Designing a nanobody against a DUF3892 domain-containing protein

The target is a DUF3892 domain-containing protein, and the sequence here may be only one domain of it: MEVENMTNRNGNKVPNQFIIIDDDENILFQSYNTIIAKIDGKNGKIFLDANYWDYSKTTGKYRNIFLNESKKETEKKIKSGEYELVDLN
The binder is a nanobody of 122 residues, and its starting sequence is: QVQLVESGGGLVQPGGSLRLSCAASGFTFDIYRVGWYRQAPGKQRELVARFLPRRFVRYADSVKGRFTISGDNAKNTVYLQMNSLKPEDTAVYYCNAAEPSPKSPSDLEDYWGQGTQVTVSS

Predicted starting complex, target first:
């Protein structure tokens, strides 16, 4: 398992926002103590935490950086089923 | 005929740099299924760098911050930039590509190149 602070758009490390590569090579975004998103390491499928994916302005900001897209794009992908809402916590 | 060809190896002094290339012939391959591995004499082959989905990369701890994997879709080529080389990096470096099996297309088969020697010595 590897853990690293997220880098903001200016290239600086950001406290309490983490990128995790787990032992199965999944990639997780963790904001403070909450897992927000998971990318399956084998097929690239994206899961978002059903309760917390858009919990706060801060979570949304760093989720957008992690996914490299806007909230509107994310909402469209949830609606279409490209992103799946699950309990990640 | 499916072939992976590594190039760019050689003899270099500690602290030096090399850039390895992995090119495929005989098939179109997904550069994001490509990884770099290495094997030193008397040791098992180990992962050096491999692409993960969505532009993430996994590096071996021993090369983090010094090596960078990258790819060029237009050239169907994957690179390994190796900086701040150490004697411990001496090994044969292999590229690996995972491709759908002709026998069972839902399964992936590993294809390996012949390897390129990297020697880091004063």
């Amino acid at each position: 398992m590897e853990v690293e602070n997220m880098t903001n758009r200016n290239g600086n490390k950001v406290p309490n926002q983490f990128i995790i590569i787990d032992d199965d090579e999944n990639i997780l975004f963790q904001s403070y103590n909450t897992i927000i998103a998971k990318i399956d390491g084998k097929n690239g499928k994206i899961f978002l935490d059903a309760n917390y994916w858009d919990y706060s302005k801060t979570t949304g900001k760093y989720r957008n950086i992690f996914l490299n897209e806007s909230k509107k794009e994310t909402e469209k992908k949830i609606k279409s089923g490209e992103y799946e809402l699950v309990d990640l916590n | 005929q499916v072939q992976l060809v590594e190039s760019g190896g050689g003899l270099v002094q500690p602290g030096g740099s090399l850039r390895l290339s992995c090119a495929a012939s005989g098939f179109t391959f997904d550069i994001y299924r490509v990884g770099w591995y290495r094997q030193a004499p008397g040791k098992q082959r180990e992962l050096v760098a491999r692409f993960l989905p969505r532009r993430f990369v996994r590096y071996a701890d021993s090369v983090k911050g010094r090596f960078t994997i990258s790819g060029d879709n237009a050239k169907n080529t994957v690179y390994l930039q190796m900086n701040s080389l150490k004697p411990e990096d001496t090994a044969v470096y292999y590229c690996n590509a995972a491709e759908p099996s002709p026998k069972s297309p839902s399964d992936l088969e590993d294809y390996w190149g012949q390897g390129t020697q990297v020697t880091v010595s004063s």

The site on the target combines three kinds of surface. Ile21, Ile27, Ile39 and Ile46 lie on strands and, with Phe66 on a helix, offer greasy contacts. Gly41 and Gly44 sit at a turn, where there is little side chain to touch. Glu2 and Glu25 supply negative charge, while Lys77 supplies positive charge. Residues are numbered sequentially along each chain, not by an antibody scheme.

The starting nanobody reaches this site mainly through CDR2. Its Leu52 lies against the target's Ile21, Glu25 and Ile27, its Pro53 against Gly41 and Gly44, and its Phe56 against Ile27, Ile39 and Phe66. Its Arg58 forms salt bridges with Glu2 and Glu25. Structures and outcomes alike are computed, not measured: each verdict rests on how a structure prediction model rates the interface. Each mutant is compared with the working design, the best found so far.

Problem: P53N swaps a rigid, nonpolar CDR2 residue for a polar one. What does this change do?

Solution: It is predicted to impair binding, so Pro53 stays. In the working design, Pro53 touches the target's Gly41 and Gly44. The model cannot place the mutant reliably, so its new contacts are unknown. Asparagine's polarity may suit this spot less well.

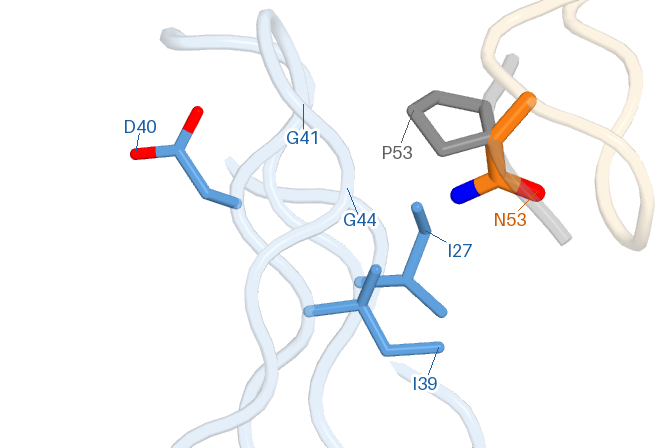
P53N laid onto the earlier design's pose, with the old side chain gray, the new one orange, and target residues including Ile39, Gly41 and Gly44 blue. Dashes in these pictures mark polar contacts in a single prediction; the text goes by what most predictions agree on, which may be fewer bonds.

Problem: D30P/R33K/P53F combines two changes in CDR1 with one in CDR2. How does the trio fare?

Solution: The mutant outperforms the working design in silico, and all three changes are carried forward. Residue 30 has no steady target contact before or after. Lys33, where arginine had none, forms a salt bridge with the target's Glu25 and a hydrogen bond to the backbone of Gly41. Phe53 keeps the contacts with Gly41 and Gly44 and adds Ile27 and Ile39. A larger nonpolar side chain plausibly helps here, but the three effects cannot be separated.

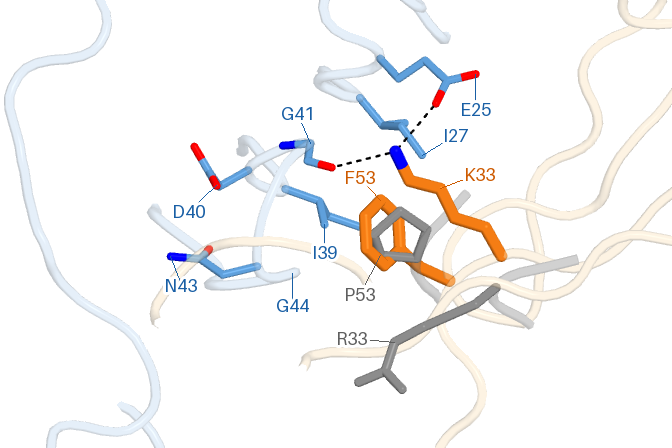
P53F and R33K beside target residues including Glu25, Ile27, Ile39 and Gly41.

Problem: R50N/F53Y removes a positive charge from CDR2 and adds a hydroxyl to the new aromatic ring. Is the pair tolerated?

Solution: No; predicted affinity falls sharply, and the working design stands. There, Arg50 forms a salt bridge with the target's Glu25, and Phe53 covers Ile27, Ile39, Gly41 and Gly44. The mutant has no dependable pose. Neutral Asn50 cannot replace the charge pairing, which may explain part of the loss.

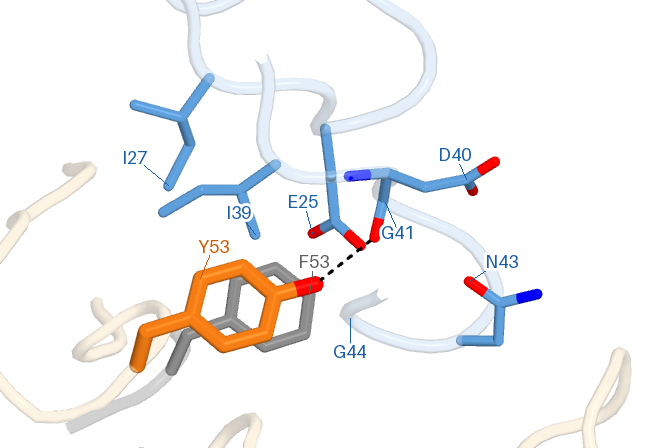
F53Y beside target residues including Ile27, Ile39, Gly41 and Gly44.

Problem: Y32H/F53L/R58Y changes one CDR1 residue and two in CDR2. What follows?

Solution: The mutant is expected to be a much weaker binder and is dropped. Before the changes, Tyr32 rests on the target's Asn43, Phe53 covers the isoleucines and glycines, and Arg58 pairs with Glu2 and Glu25. No trustworthy pose shows what replaces them. Losing the positive charge of Arg58 near two acids is one likely cost, though the blame cannot be divided.

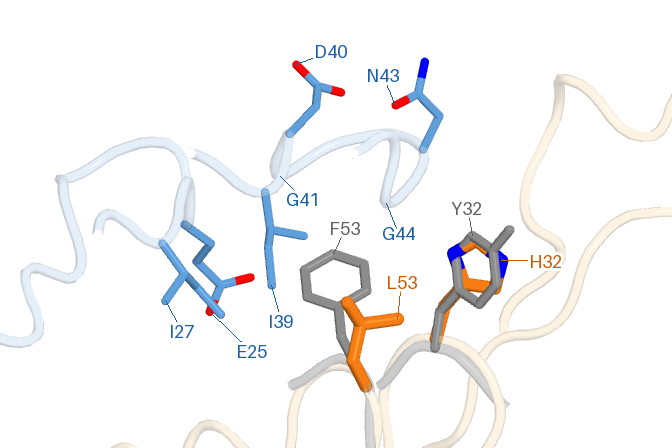
F53L and Y32H laid onto the earlier design's pose, with target residues including Ile39, Gly41 and Asn43.

Problem: R55K/F56M/L108E makes two changes in CDR2 and puts an acid into CDR3. Does it help?

Solution: It is predicted to be strongly deleterious, so nothing is kept. In the working design, the side chain of Arg55 hydrogen-bonds to the backbone of the target's Ile65 and Phe66, and Phe56 nestles among Ile19, Ile27, Ile39 and Phe66. Leu108 only grazes Lys42. The mutant's pose is too uncertain to read. Methionine lacks the aromatic ring of Phe56, a possible part of the problem.

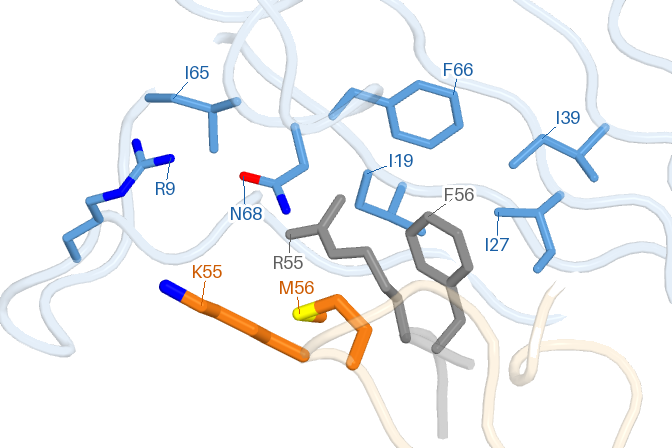
F56M and R55K beside target residues including Ile19, Ile27, Phe66 and Asn68.

Problem: L52Y/R55I enlarges one CDR2 side chain and makes another nonpolar. Which way does the prediction go?

Solution: The mutant underperforms by a wide margin in silico, and the working design is unchanged. Leu52 fits against the target's Ile21, Glu25 and Ile27, while Arg55 bonds to the backbone of Ile65 and Phe66. Neither replacement can be placed with confidence. Tyrosine may be too large or too polar for the spot leucine fills, but R55I could also contribute.

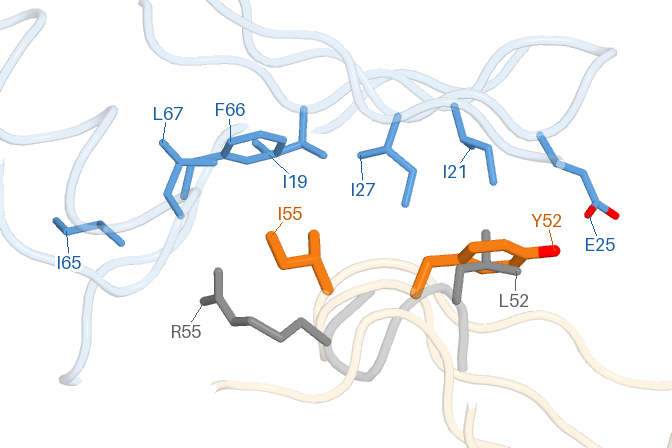
L52Y and R55I beside target residues including Ile21, Glu25, Ile27 and Phe66.

Problem: Y32N/F53P/R55G trims three side chains across CDR1 and CDR2. Can the interface spare them?

Solution: Not in this combination; the mutant is predicted to be a weaker binder and is set aside. Asn32 and Gly55 make no steady target contact, and Pro53 loses the target's Ile27 while keeping Ile39, Gly41 and Gly44. The pose shifts, and Lys33 gives up its bond to the backbone of Gly41. Arg54 gains contacts with Ile39 and Ile46, yet these do not compensate. The smaller, nonaromatic Pro53 may be part of the cause.

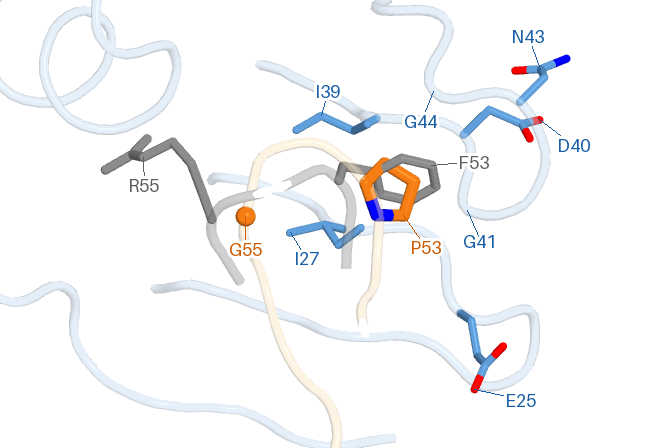
F53P and R55G beside target residues including Ile27, Ile39, Gly41 and Gly44.

Problem: Y32N/P100L pairs a smaller polar residue in CDR1 with a greasy one in CDR3. What is the effect?

Solution: Predicted affinity rises, and both changes join the working design. Oddly, neither new side chain holds a steady target contact, and Tyr32's contact with the target's Asn43 is gone. The gains appear at Leu108, which now shares a backbone-to-backbone hydrogen bond with Lys42 and rests on Asn43. The effect may therefore be indirect; the contacts do not show which change matters.

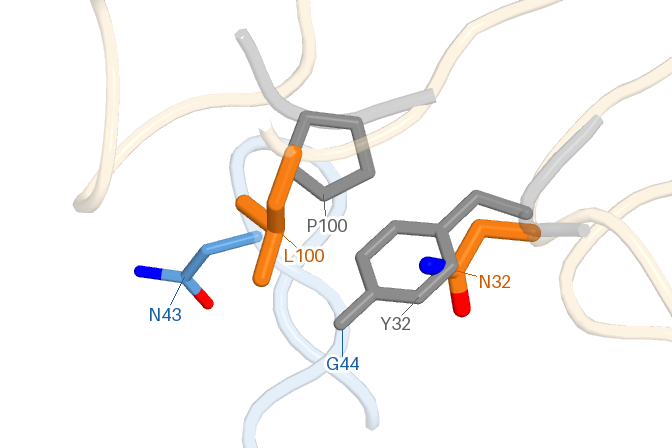
Y32N and P100L beside the target's Asn43 and Gly44.

Problem: F56I replaces an aromatic CDR2 residue with a branched aliphatic one. Is being greasy enough?

Solution: Apparently not, since this single change is predicted to impair binding severely. Phe56 stays, in contact with the target's Ile19, Ile27 and Phe66. The mutant yields no reliable pose, so the lost contacts cannot be traced. Isoleucine is smaller and has no ring, which is the likeliest reason.

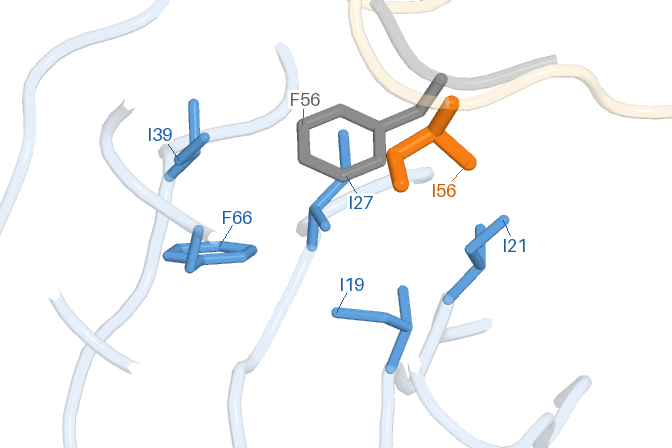
F56I beside target residues including Ile19, Ile27, Ile39 and Phe66.

Problem: R50F/F56L turns a charged CDR2 residue aromatic and an aromatic one aliphatic. Does the exchange work?

Solution: The mutant is expected to bind far more weakly, and it is rejected. It loses the positive charge that Arg50 pairs with the target's Glu25, as well as the ring that Phe56 lays against Ile19, Ile27 and Phe66. The model offers no firm pose. The missing charge is a plausible factor, but the two changes are not tested apart.

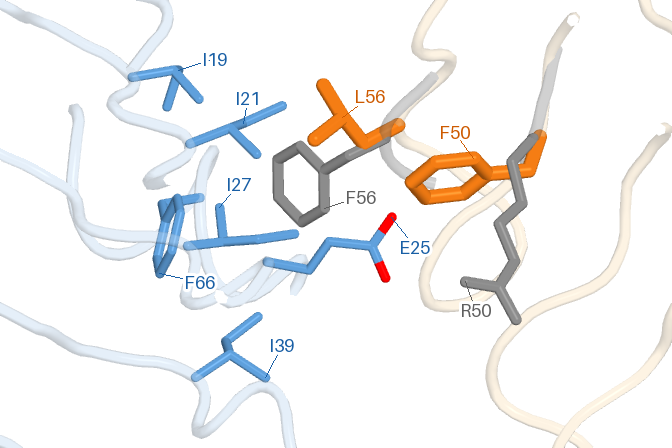
F56L and R50F laid onto the earlier design's pose, with target residues including Ile19, Glu25 and Phe66.

Problem: R58D/S106H reverses a charge in CDR2 and enlarges a CDR3 residue. How does the mutant score?

Solution: It is predicted to be highly deleterious, so the working design remains. Arg58 forms salt bridges with the target's Glu2 and Glu25, and the backbone of Ser106 hydrogen-bonds to Asn43. The mutant cannot be placed confidently. Asp58 would probably be repelled by those acids, though S106H may add to the damage.

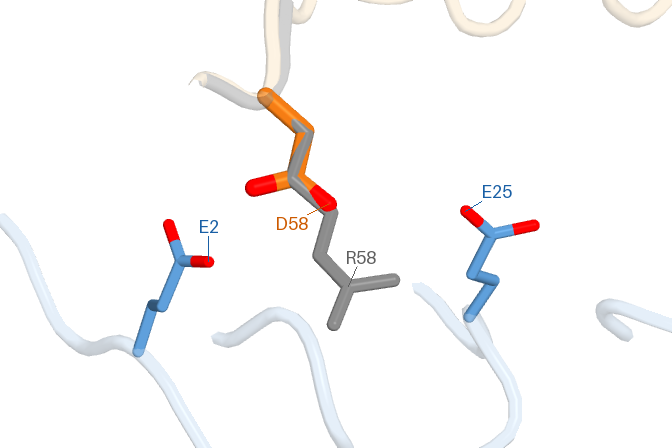
R58D laid onto the earlier design's pose, with the target's Glu2 and Glu25.

Problem: F53H keeps an aromatic ring in CDR2 but makes it smaller and more polar. Is the ring alone sufficient?

Solution: No; on its own this change lowers predicted affinity by a large margin, and Phe53 is retained. His53 still touches the target's Ile27, Ile39 and Gly41 but loses Gly44, and Phe56 loses Ile19. Leu100 gains a contact with Asn43, which does not rescue the mutant. Histidine's greater polarity may fit this greasy surface poorly.

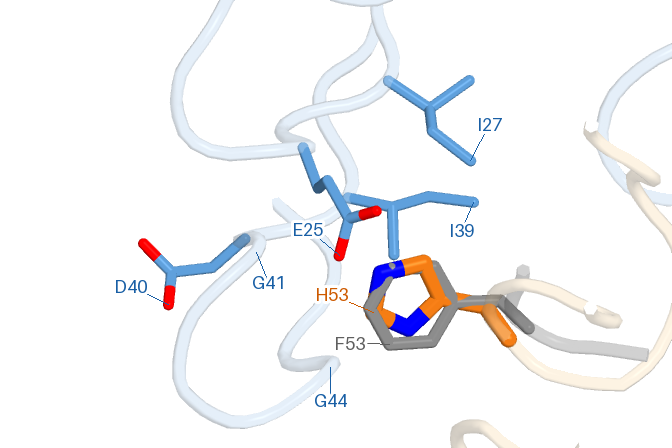
F53H beside target residues including Ile27, Ile39, Gly41 and Gly44.

Problem: R50Q/F56S/S106G shrinks or neutralizes three residues in CDR2 and CDR3. What does the model predict?

Solution: The mutant is a far weaker binder in silico and is not adopted. The working design uses Arg50 to pair with the target's Glu25, Phe56 to cover Ile19, Ile27 and Phe66, and the backbone of Ser106 to bond with Asn43. No clear pose emerges afterward. Small, polar Ser56 seems a poor substitute for phenylalanine, but the three losses are entangled.

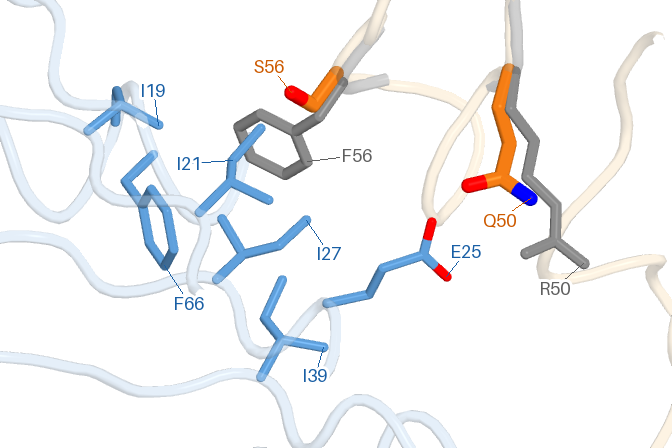
F56S and R50Q laid onto the earlier design's pose, with target residues including Ile19, Glu25 and Phe66.

Problem: F53V keeps CDR2 position 53 nonpolar but makes it much smaller. Does greasiness suffice here?

Solution: This single change is predicted to impair binding greatly, so it goes no further. Val53 touches the target's Ile39 and Ile46 but no longer Ile27, Gly41 or Gly44. The pose shifts, and Lys33 loses both its salt bridge with Glu25 and its bond to the backbone of Gly41. Asn32 gains contact with Gly44, without enough benefit. Valine is probably too small to hold the earlier arrangement.

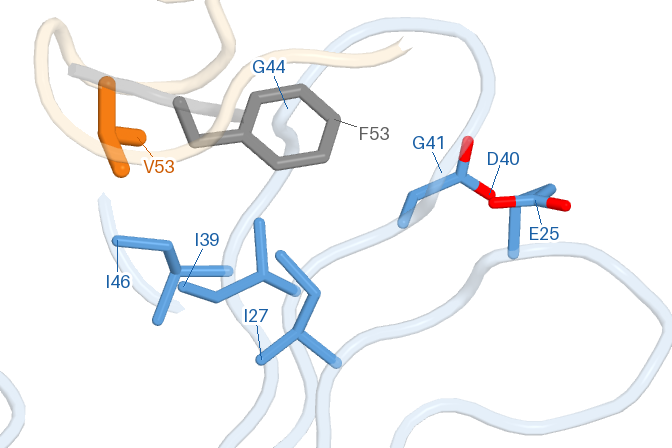
F53V beside target residues including Glu25, Ile39, Gly41 and Ile46.

Problem: K33E/S106A/D107Y reverses a CDR1 charge and alters two neighbors in CDR3. Is it an improvement?

Solution: Far from it: predicted affinity drops heavily, and all three changes are discarded. Lys33 pairs with the target's Glu25 and bonds to the backbone of Gly41, the backbone of Ser106 bonds to Asn43, and Asp107 makes only slight contact with Lys42 and Asn43. The mutant's pose is unreliable. Glu33 would likely repel Glu25, although the CDR3 changes may also matter.

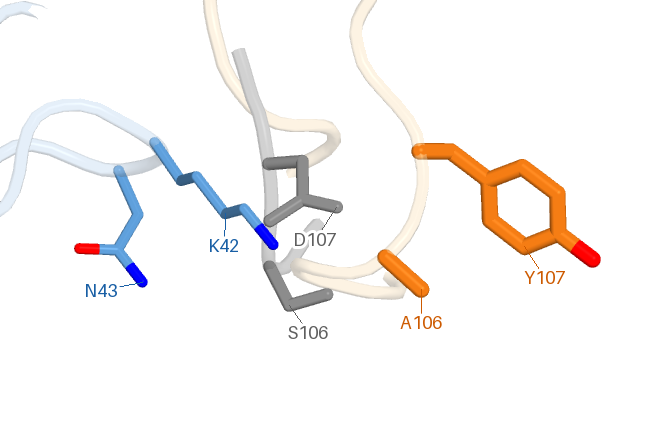
S106A and D107Y laid onto the earlier design's pose, with the target's Lys42 and Asn43.

Problem: R55G strips a CDR2 residue of its whole side chain. What becomes of the interface?

Solution: The change is predicted to be beneficial, and Gly55 enters the working design. This happens even though Arg55's hydrogen bonds to the backbone of the target's Ile65 and Phe66 disappear, along with its contact with Asn68. Phe53 moves from Ile27 and Ile39 toward Lys42 and Asn43, while Arg54 gains Ile39. Leu108 loses its backbone bond to Lys42. These mixed gains and losses do not fully explain the improvement.

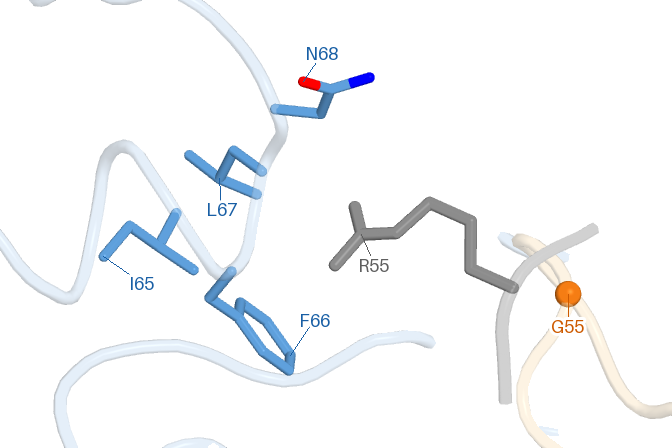
R55G beside the target's Ile65, Phe66, Leu67 and Asn68.

Problem: F53P/L100A/L108T cuts back one CDR2 residue and two in CDR3. Can the design afford it?

Solution: The mutant is predicted to bind much more weakly, and the working design holds. Pro53 keeps the target's Gly41 and Gly44 but loses Lys42 and Asn43, while Ala100 and Thr108 lose the steady contacts their leucines made. Lys33 also drops its links to Glu25 and Gly41. A new salt bridge from Lys64 to Glu2 does not make up for this. Reduced nonpolar bulk is a reasonable shared explanation.

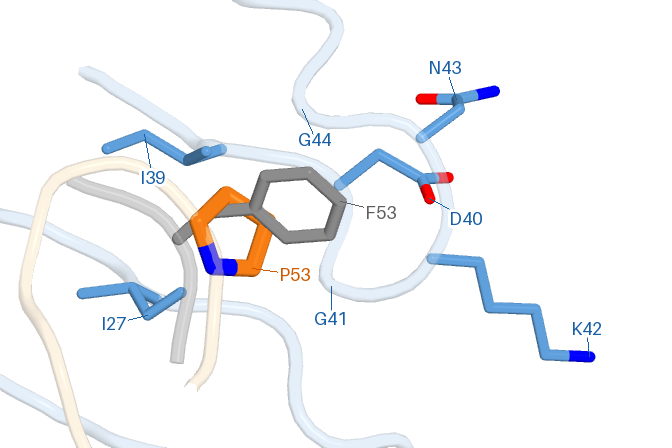
F53P beside target residues including Gly41, Lys42, Asn43 and Gly44.

Problem: F53E places a negative charge at the same CDR2 position. Could it suit a site that includes a lysine?

Solution: The prediction is strongly unfavorable, and Phe53 remains. Glu53 touches the target's Ile39, Gly41 and Gly44 but not Lys42 or Asn43, so no pairing with the lysine appears. The pose shifts, and Lys33 loses both its salt bridge with Glu25 and its bond to Gly41. A charged side chain is probably a poor match for this largely nonpolar contact.

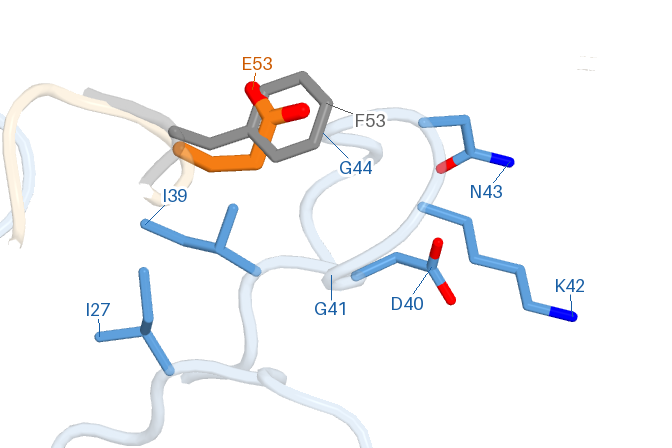
F53E beside target residues including Ile39, Gly41, Lys42 and Gly44.

Problem: L52K/F53L/R54K alters three consecutive CDR2 residues. Does the loop accept them?

Solution: The mutant greatly underperforms the working design in silico and is refused. Leu52 lies against the target's Ile21, Glu25 and Ile27, and Phe53 against the turn from Gly41 to Gly44. Arg54 touches Ile39 and Ile46 and bonds to the backbone of Leu67. The mutant has no dependable pose. Lys52 would put a charge beside two isoleucines, a possible cost, but the changes cannot be ranked.

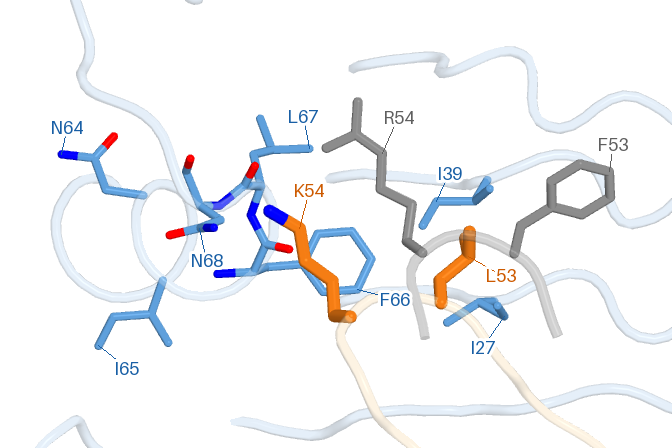
R54K and F53L laid onto the earlier design's pose, with target residues including Ile39, Phe66 and Leu67.

The best design overall is therefore the one holding D30P/Y32N/R33K/P53F/R55G/P100L, predicted to be a far stronger binder than the start: QVQLVESGGGLVQPGGSLRLSCAASGFTFPINKVGWYRQAPGKQRELVARFLFRGFVRYADSVKGRFTISGDNAKNTVYLQMNSLKPEDTAVYYCNAAELSPKSPSDLEDYWGQGTQVTVSS

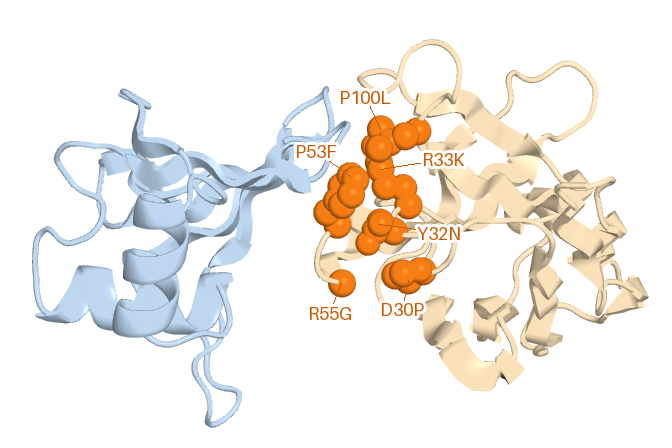
The whole final complex, with the target pale blue, the binder pale orange, and the side chains that differ from the start shown as orange spheres.

What does this target want from a binder? The predictions favor a CDR2 that is greasy at its center and positively charged around it. Position 53 is the most thoroughly tested. Phenylalanine is favored there: histidine, valine and glutamate each fail alone, while tyrosine, leucine and proline fail in company. Position 56 also calls for phenylalanine, to meet Ile19, Ile27, Ile39 and Phe66. Isoleucine fails there alone, and leucine, methionine and serine fail alongside other changes. Leucine is the best choice seen at 52, although tyrosine and lysine are tried only in combinations.

The target's Glu2 and Glu25 favor positive partners. Arg50, Arg58 and Lys33 fill that role in the final model, and every mutant that removes one of these charges fares much worse. Each of those mutants carries other changes too, so the cost of any single charge remains uncertain. Arg54 is worth keeping for its contacts with Ile39, Ile46 and Leu67, despite the like charge of nearby Lys77.

Position 55 favors glycine over arginine, a result isolated by a single change but not well explained by contacts. In CDR3, Leu100 and Leu108 offer nonpolar contact near Lys42 and Asn43; their value is suggested, not isolated. The gains that arrive with D30P and Y32N likewise cannot be assigned to those changes alone.

The predictions advise against placing acids near Glu2 and Glu25, and against small or polar replacements for Phe53 and Phe56. They also carry a broader lesson: a lost hydrogen bond need not mean a worse design, and a retained contact does not guarantee a good one.